# Mutating a nanobody against a mycobacterial protein

The target was a pyridoxamine 5'-phosphate oxidase N-terminal domain-containing protein from Mycobacteriaceae.

Target sequence: MGANLPVPTFDEVCAAKYVLLTTYTKDGRAKPAAVWAAPEDGELLVWTETTSWKVRRIRNTPRVSLAICDVRGKVRSGEIEGTARVLDTEGTQRARAAITRKYGLLGWVLVKASVVRRGSSGTIGLAVTA

Starting nanobody, numbered sequentially along the chain: QVQLVETGGGLVQPGGSLKLSCAASGSISSNYIMGWYRQAPGKQRELVATMFYFGITISEDSVKGRFTISRDNAKNTVYLQMNSLKPEDTAVYYCNAGNVFDLSVQYWGQGTQVTVSS

In silico complex, binder last:
Amino acid sequence: MGANLPVPTFDEVCAAKYVLLTTYTKDGRAKPAAVWAAPEDGELLVWTETTSWKVRRIRNTPRVSLAICDVRGKVRSGEIEGTARVLDTEGTQRARAAITRKYGLLGWVLVKASVVRRGSSGTIGLAVTA
Amino acid sequence: QVQLVETGGGLVQPGGSLKLSCAASGSISSNYIMGWYRQAPGKQRELVATMFYFGITISEDSVKGRFTISRDNAKNTVYLQMNSLKPEDTAVYYCNAGNVFDLSVQYWGQGTQVTVSS
């Protein structure tokens, strides 16, 4: 664990290209994942698969941790605490738009391809506040 | 579990060509995208080219026009055609399969050496 890395502000996490989102099991075990994330209106929106364990964990335990990471999930910062919620259909559309805006052509391709392959209900947005 | 096997590396003169292959064993689900990275001595591993859904590709600027990534879905194999090779292309080339929804989950091949030298 990069225990001596500087702790970022929420704004610094939001500006980072890749974010490590840590969710927690009911018994408190940490489950980190490097995720696609983009800021909007003071929140960090995460786009992920509807049936993923991170979504299930957030529904049970909304406390999360955020860190800056590289594309392979290697930690590049200290952690901040946040609260996550699962978004409805309208919020999920906002998350997809935010991902497309942040990641440009790559974001557009990922979102479009996912909707074609999985349908609009196969992915879901999360909102993280700190 | 996914296993990736690269072939096609070797020694080639400047201006020459090589075609790398990466065969995936095991289940490559719709959640994975495939690509090629390279690592030159003393440098960090860098993206060369990646293939997304529907044949959409992204390549590093230094290889655009010279390298082409392609896929044979029947063989579960991705290729990197490398033309007009330069000494600065010398590196170990790695195949990668990455999970779209958790970028930390990746599988890497063992790597294949490409050496471009007179």

All structures and binding effects here are computed predictions, not measurements.

## Step 1: I56→L + V100→Y

In the binder's CDR2 loop, I56 rested against target V109. In CDR3, V100 made a backbone hydrogen bond to target W36.

In this model, the pair appeared to leave the binder worse at binding, so the starting design remained the current lead. The variant could not be placed reliably. Tyrosine may have been too bulky at 100, but either mutation could have been responsible.

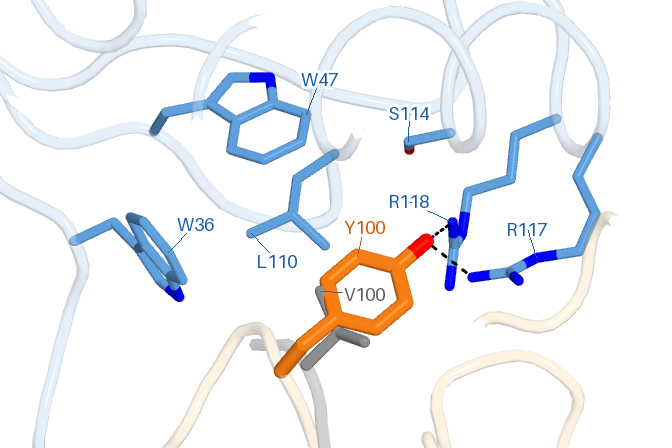
V100→Y near target W36, W47 and L110, with the old side chain in gray, the new one in orange and target residues in blue. Only one of the repeated predictions is pictured each time, with dashes for its possible hydrogen bonds; some don't hold up in repeat predictions, and the text doesn't count them.

## Step 2: V100→L + V105→L

Both binder valines sat in CDR3. V100 bonded to target W36 through its backbone, while V105 had no consistent partner.

With these mutations, the modeled complex seemed more tightly bound, and the variant became the current lead. L100 kept the hydrogen bond and also reached target L110, while binder L105 stayed out of contact. Leucine's longer reach toward a hydrophobic helix face is a plausible explanation, though neither mutation was tested alone.

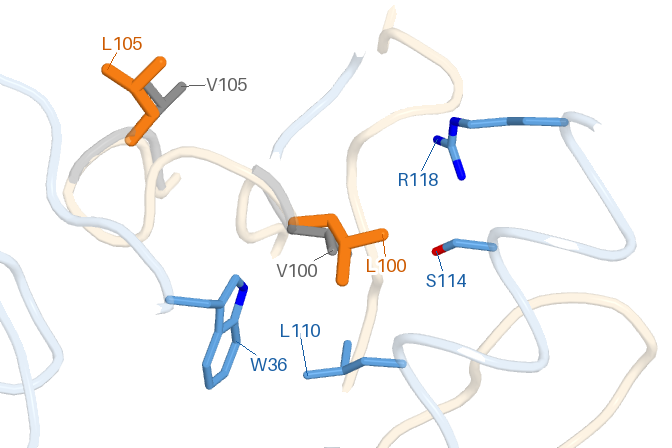
V100→L + V105→L, shown with target W36, L110, S114 and R118.

## Step 3: F54→D + F101→Y

Binder F54, in CDR2, leaned on target V116 and R117. In CDR3, F101 nestled among target W47, T48, E49, R118 and T123, with its backbone hydrogen-bonded to target K54.

Against the current lead, the pair likely lost on binding by a wide margin and was dropped. No dependable pose emerged. The new charge at 54 or the hydroxyl at 101 may have lacked a suitable partner, but there were no contacts to check.

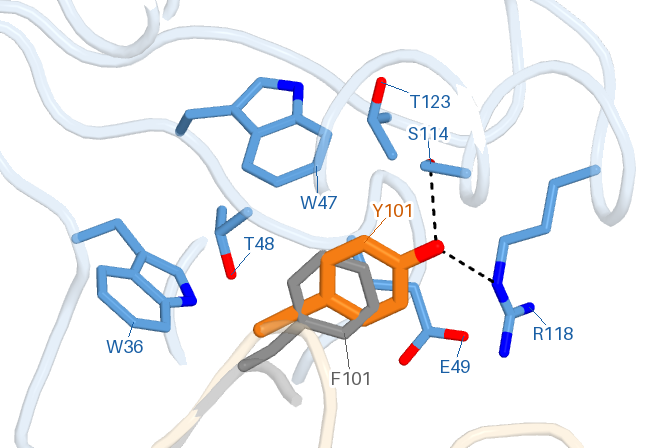
F101→Y among target W47, T48, E49, R118 and T123.

## Step 4: D102→S + S104→K

In the binder's CDR3, D102 lay against target A33 and hydrogen-bonded to the backbone of A34. Binder S104 only grazed target A34, R72 and G73.

As far as predicted binding went, the combination was strongly detrimental, and the current lead stayed. The model found no convincing placement. Serine may have been too short to replace aspartate's hydrogen bond, and lysine may have been repelled by target R72.

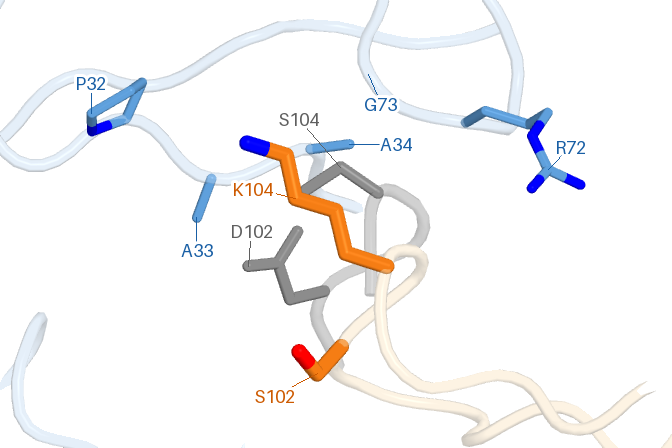
D102→S + S104→K beside target A33, A34 and R72.

## Step 5: S30→D + F54→Q + F101→W + L103→R

Binder S30, in CDR1, brushed target R117 and R118, while F54 touched V116 and R117. F101 occupied the site around target W47. L103, in CDR3, lay across target Y18, A34 and W36, pairing backbones with A34.

In this model, the set appeared to leave the binder better at binding, and all four mutations were carried forward. D30 formed salt bridges with target R117 and R118, plus a backbone hydrogen bond to R118. W101 kept phenylalanine's contacts and added target W36. R103 preserved leucine's contacts while hydrogen-bonding to the backbones of target V35 and V71.

Binder Q54 lost steady contact and F52 let go of target L106, though I56 reached target A113. An acid beside two arginines made good chemical sense, but the credit could not be divided among the mutations.

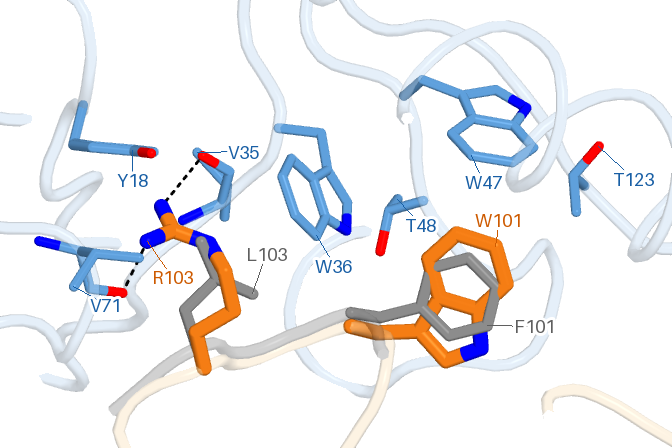
F101→W + L103→R with target Y18, V35, W36, W47 and V71.

## Step 6: I58→W + L100→I + R103→K + S104→D

Binder I58, in CDR2, touched target V109, and L100 made its backbone bond to W36. R103 spanned target Y18, A34 and W36 and bonded to the nearby backbone, while S104 skimmed A34, R72 and G73.

With these mutations, the modeled complex seemed far more loosely bound, and the variant was discarded. Its position was uncertain. Tryptophan may have crowded the helix, or lysine may have failed to reproduce arginine's hydrogen bonds.

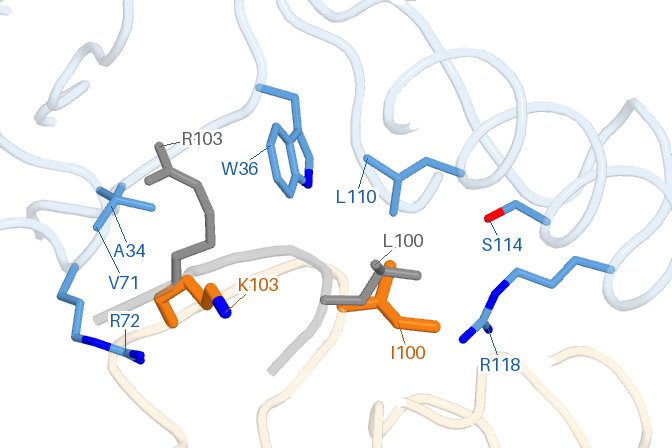
R103→K + L100→I, overlaid on the earlier design's pose, with target A34, W36, V71 and L110.

## Step 7: L100→F + D102→Y

Binder L100 and D102 held CDR3 to the target through hydrogen bonds with W36 and A34, respectively, and D102 also touched A33.

Against the current lead, the pair likely lost heavily on binding and was not kept. The model could not settle on a pose. Two added rings may have been too much bulk for a loop lying so close to the target.

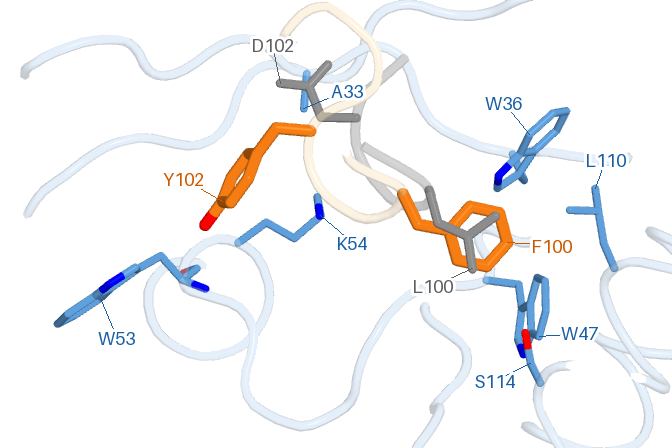
L100→F + D102→Y, overlaid on the earlier design's pose, with target A33, W36, W47 and L110.

## Step 8: D30→A + N31→E + Y53→L + S104→G

Binder D30 paired with target R117 and R118, and its CDR1 neighbor N31 hydrogen-bonded to E49 and R118. Y53, in CDR2, rested on target A113 and R117 and bonded to R118. S104 made only glancing contact around target A34.

For predicted binding, the set was severely detrimental, leaving the current lead in place. No trustworthy pose was found. Alanine and leucine could not supply the old side chains' polar bonds to the arginines, and glutamate may have been repelled by target E49.

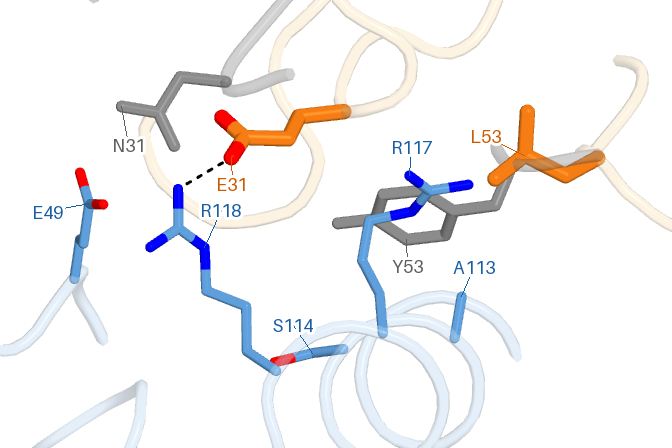
Y53→L + N31→E near target E49, A113, R117 and R118.

## Step 9: N31→E + F52→M + Y53→W + D102→G

Binder N31 linked target E49 and R118. In CDR2, F52 covered target V109 and L110, while Y53 met A113, R117 and R118. D102 sat against target A33 and A34.

In this model, the mutations appeared to leave the binder much worse at binding, and none was retained. The placement was again unreliable. N31→E was shared with the previous step, making it a suspect, but reshaping CDR2 or removing the D102 side chain could also have mattered.

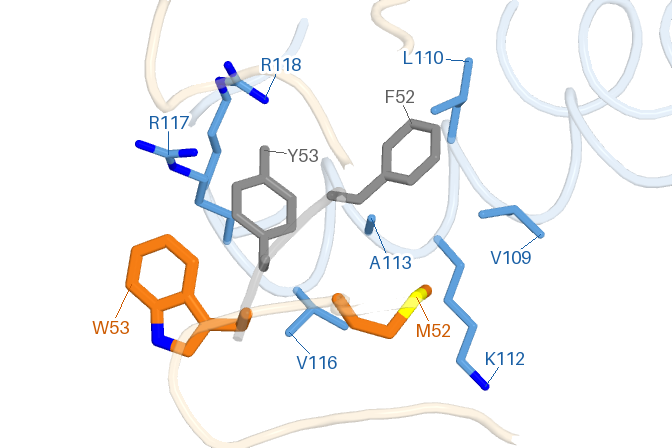
Y53→W + F52→M along target V109, L110, A113 and R117.

## Step 10: N31→W + F52→Y

Binder N31 hydrogen-bonded to target E49 and R118, and F52 lay on target V109 and L110.

With this pair, the modeled complex seemed more loosely bound, so the current lead held. W31 kept a hydrogen bond to E49 and pressed against E49 and R118, while Y52 added target L106. However, neither W31 nor binder Y53 now hydrogen-bonded to R118. The extra surface contact may not have repaid that loss.

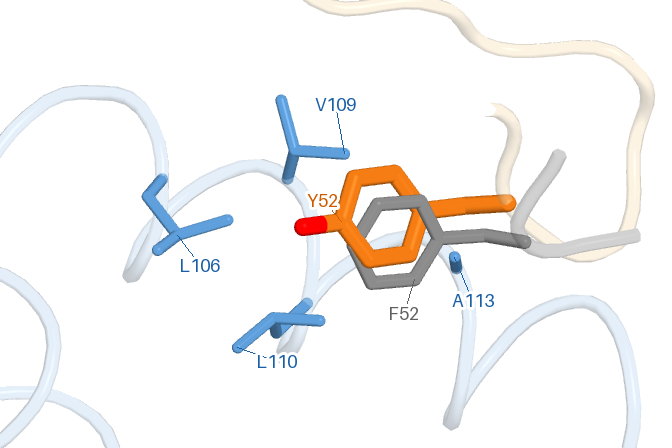
F52→Y beside target L106, V109, L110 and A113.

## Step 11: N31→R + F52→Y + Y53→E + D102→I

Binder N31 bridged target E49 and R118, F52 and Y53 lined the helix from target V109 to R118, and D102 bonded to target A34.

Against the current lead, this set likely lost badly on binding and was set aside. The pose shifted. R31 formed a salt bridge with target E49 but sat near the positive R118. Y52 met target V109 and A113 and bonded to R117 through a backbone hydrogen bond, E53 touched V116, and I102 only brushed A34 and K54.

Binder D30 traded its salt bridge with target R117 for a backbone bond, and W101 left target W36 while bonding to S114. Position 31 lay between opposite charges, so attracting one probably meant repelling the other.

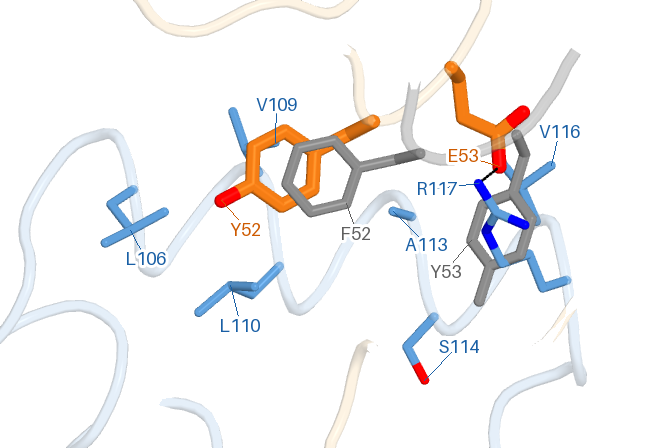
F52→Y + Y53→E with target V109, A113, V116 and R117.

## Step 12: W101→S + R103→L

Binder W101 touched target W36, W47, T48, E49, R118 and T123, with a backbone bond to K54. R103 covered target Y18, A34 and W36 and bonded to the backbones of A34, V35 and V71.

As far as predicted binding went, the pair was beneficial, and this variant became the current lead. The binder settled into a different pose. S101 touched only target W47, while the restored L103 lay on Y18, A34, V35 and W36. Binder S104 now paired backbones with target A34, and D102 left A33 and formed a salt bridge with K54.

Binder framework residues Y37 and Q44 reached target V71 and R76, respectively, and N31 leaned on R118. Meanwhile, Y53 lost its bond to R118 and I56 left A113. The smaller residue at 101 may have let the whole binder reseat, since the mutated side chains' own contacts did not explain the gain.

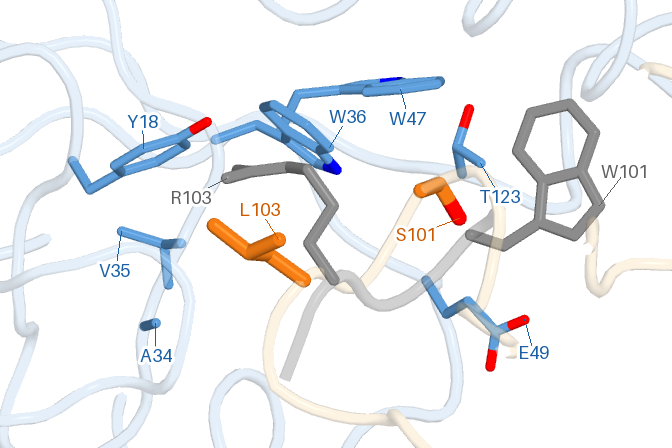
W101→S + R103→L, with the old binder overlaid on the new pose, near target Y18, A34, W36 and W47.

## Step 13: N31→D + T50→I + I58→K + L100→F

Binder N31 bonded to target E49 and touched R118. In CDR2, T50 skimmed target L106, while I58 covered target L105, L106 and V109. L100 met target A113 and S114 and bonded to W36.

In this model, the set appeared to leave the binder far worse at binding, and it was dropped. D31 gained a salt bridge to R118 but faced the negative E49. I50 stayed marginal, F100 added target R117, and K58 retained only target L105. Charge repulsion at 31 and lost hydrophobic contact at 58 were plausible costs.

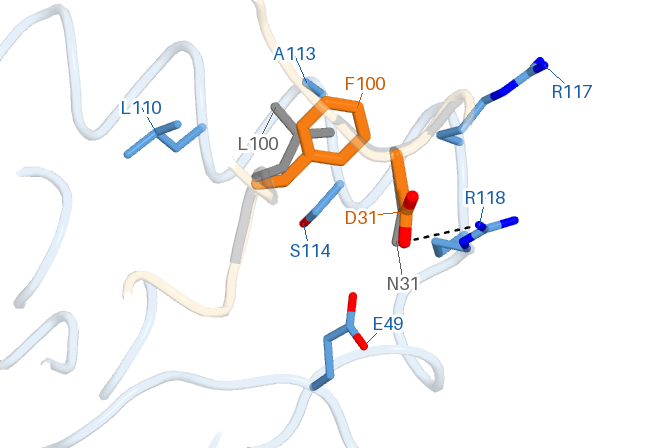
L100→F + N31→D with target E49, A113, S114, R117 and R118.

## Step 14: I56→K + L100→E

Binder I56 no longer had a regular partner. L100 sat against target A113 and S114, with its backbone bonded to W36.

With these mutations, the modeled complex seemed much more loosely bound, and the current lead was kept. K56 found no steady contact. E100 still touched S114 and formed salt bridges with target R117 and R118, but lost A113 and the W36 bond. Binder F52 also left target L106. The salt bridges may not have covered the cost of pulling a charge out of water and losing a backbone anchor.

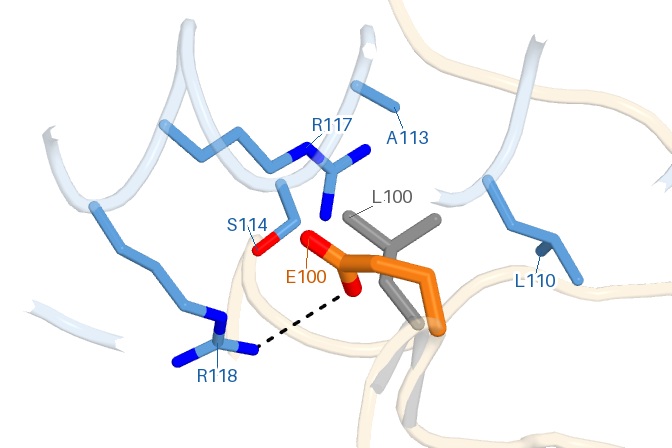
L100→E near target A113, S114, R117 and R118.

## Step 15: N99→I + S101→Q + L103→V + S104→F

In the binder's CDR3, N99 hydrogen-bonded to target E49, S101 touched W47, and L103 covered Y18 and A34 through W36. S104 rested on target A33 and paired backbones with A34.

Against the current lead, the set likely lost on binding by a large margin and went no further. The pose moved, leaving I99 without a steady partner and Q101 just grazing target L110. V103 kept leucine's partners and added target V71, while F104 turned to W36, L106, V109 and L110.

Binder Y37 swapped target V71 for L105 and L106, F52 reached V116, and N31 lost E49 and R118. The new hydrophobic contacts apparently could not replace the hydrogen bonds to E49 and A34.

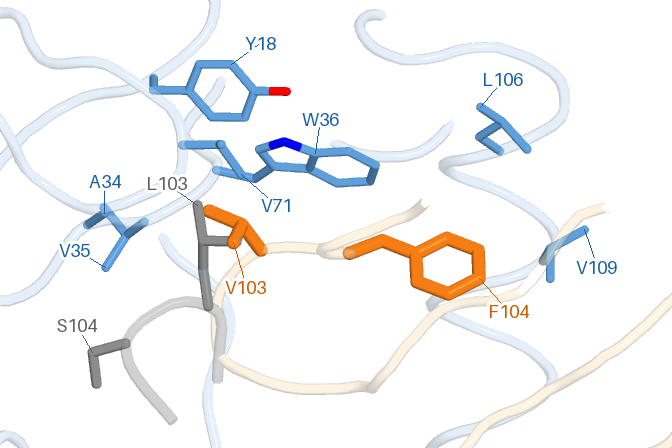
L103→V + S104→F with target Y18, A34, W36, L106 and V109.

## Step 16: N31→E + L103→V

Binder N31 sat between target E49 and R118, while L103 covered target Y18, A34, V35 and W36.

For predicted binding, the pair was sharply detrimental, and the current lead stood. As with the earlier variants carrying E31, the model gave no reliable pose. Repulsion from E49 fit that pattern, though the shorter side chain at 103 may have contributed.

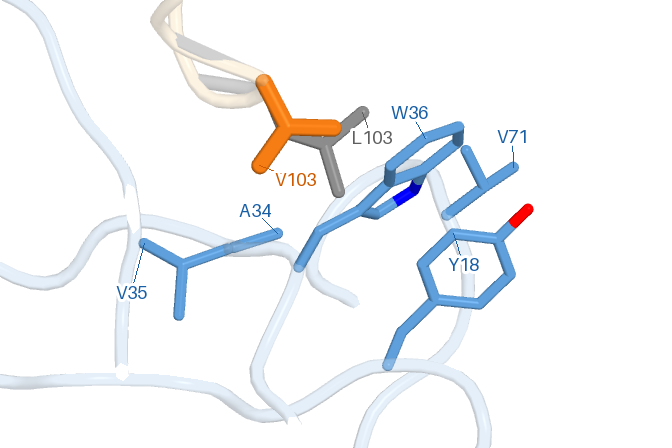
L103→V beside target Y18, A34, V35 and W36.

## Step 17: L100→V + L103→V

Binder L100 touched target A113 and S114 and bonded to W36. L103 stretched from target W36 across V35 and A34 to Y18.

In this model, the pair appeared to leave the binder much worse at binding, and it was not kept. V100 touched target L110 and S114 but lost the W36 bond, and V103 no longer reached Y18. An unfavorable pairing of binder D102 with target E49 disappeared, without rescuing the result. Valine had made the W36 bond in the starting design, so that loss probably reflected how the loop now sat.

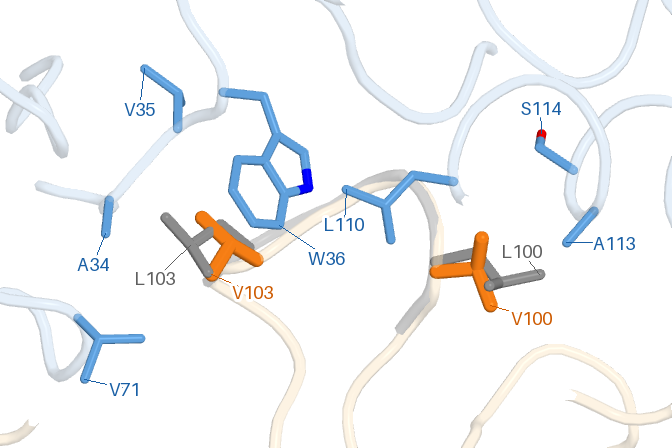
L103→V + L100→V with target A34, V35, W36, L110 and S114.

## What this target wants from a binder

The best design came from step 12 and carried S30→D + F54→Q + V100→L + F101→S + V105→L. It was predicted to bind far better than the start, with moderate confidence in the modeled interface.

Final sequence: QVQLVETGGGLVQPGGSLKLSCAASGSISDNYIMGWYRQAPGKQRELVATMFYQGITISEDSVKGRFTISRDNAKNTVYLQMNSLKPEDTAVYYCNAGNLSDLSLQYWGQGTQVTVSS

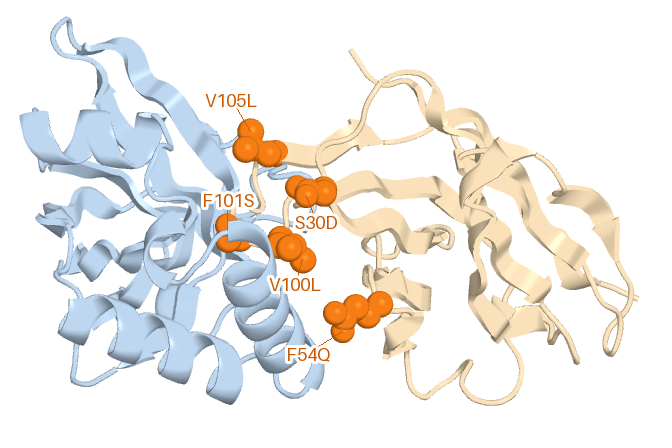
The whole final complex, with the target in pale blue, the binder in pale orange and side chains that differ from the start as orange spheres.

The predictions favored a CDR3 held close to the target, with backbone hydrogen bonds from binder 100 to target W36 and from 104 to A34. Leucine suited both 100, against the helix, and 103, over target Y18 and W36. Position 101 worked as tryptophan or serine in different poses, and the preferred pose had serine.

Around the target's charged patch, the predictions favored aspartate at binder 30 for R117 and R118, neutral asparagines at 31 and 99 for E49, and aspartate at 102 for K54. Binder F52 and I58 supplied hydrophobic cover for the helix around target L106 and V109, while Y53 rested on R117. Framework residues Y37, R45 and W108 extended the interface around target V71 and R72.

The predictions argued against a charge at binder 31, lysine at 58, rings or an acid at 100, valine at 103 and replacing D102. Each was tested only alongside other mutations, so these are tentative warnings. New salt bridges or extra packing tended not to pay when they displaced the hydrogen bonds and hydrophobic contacts already in place.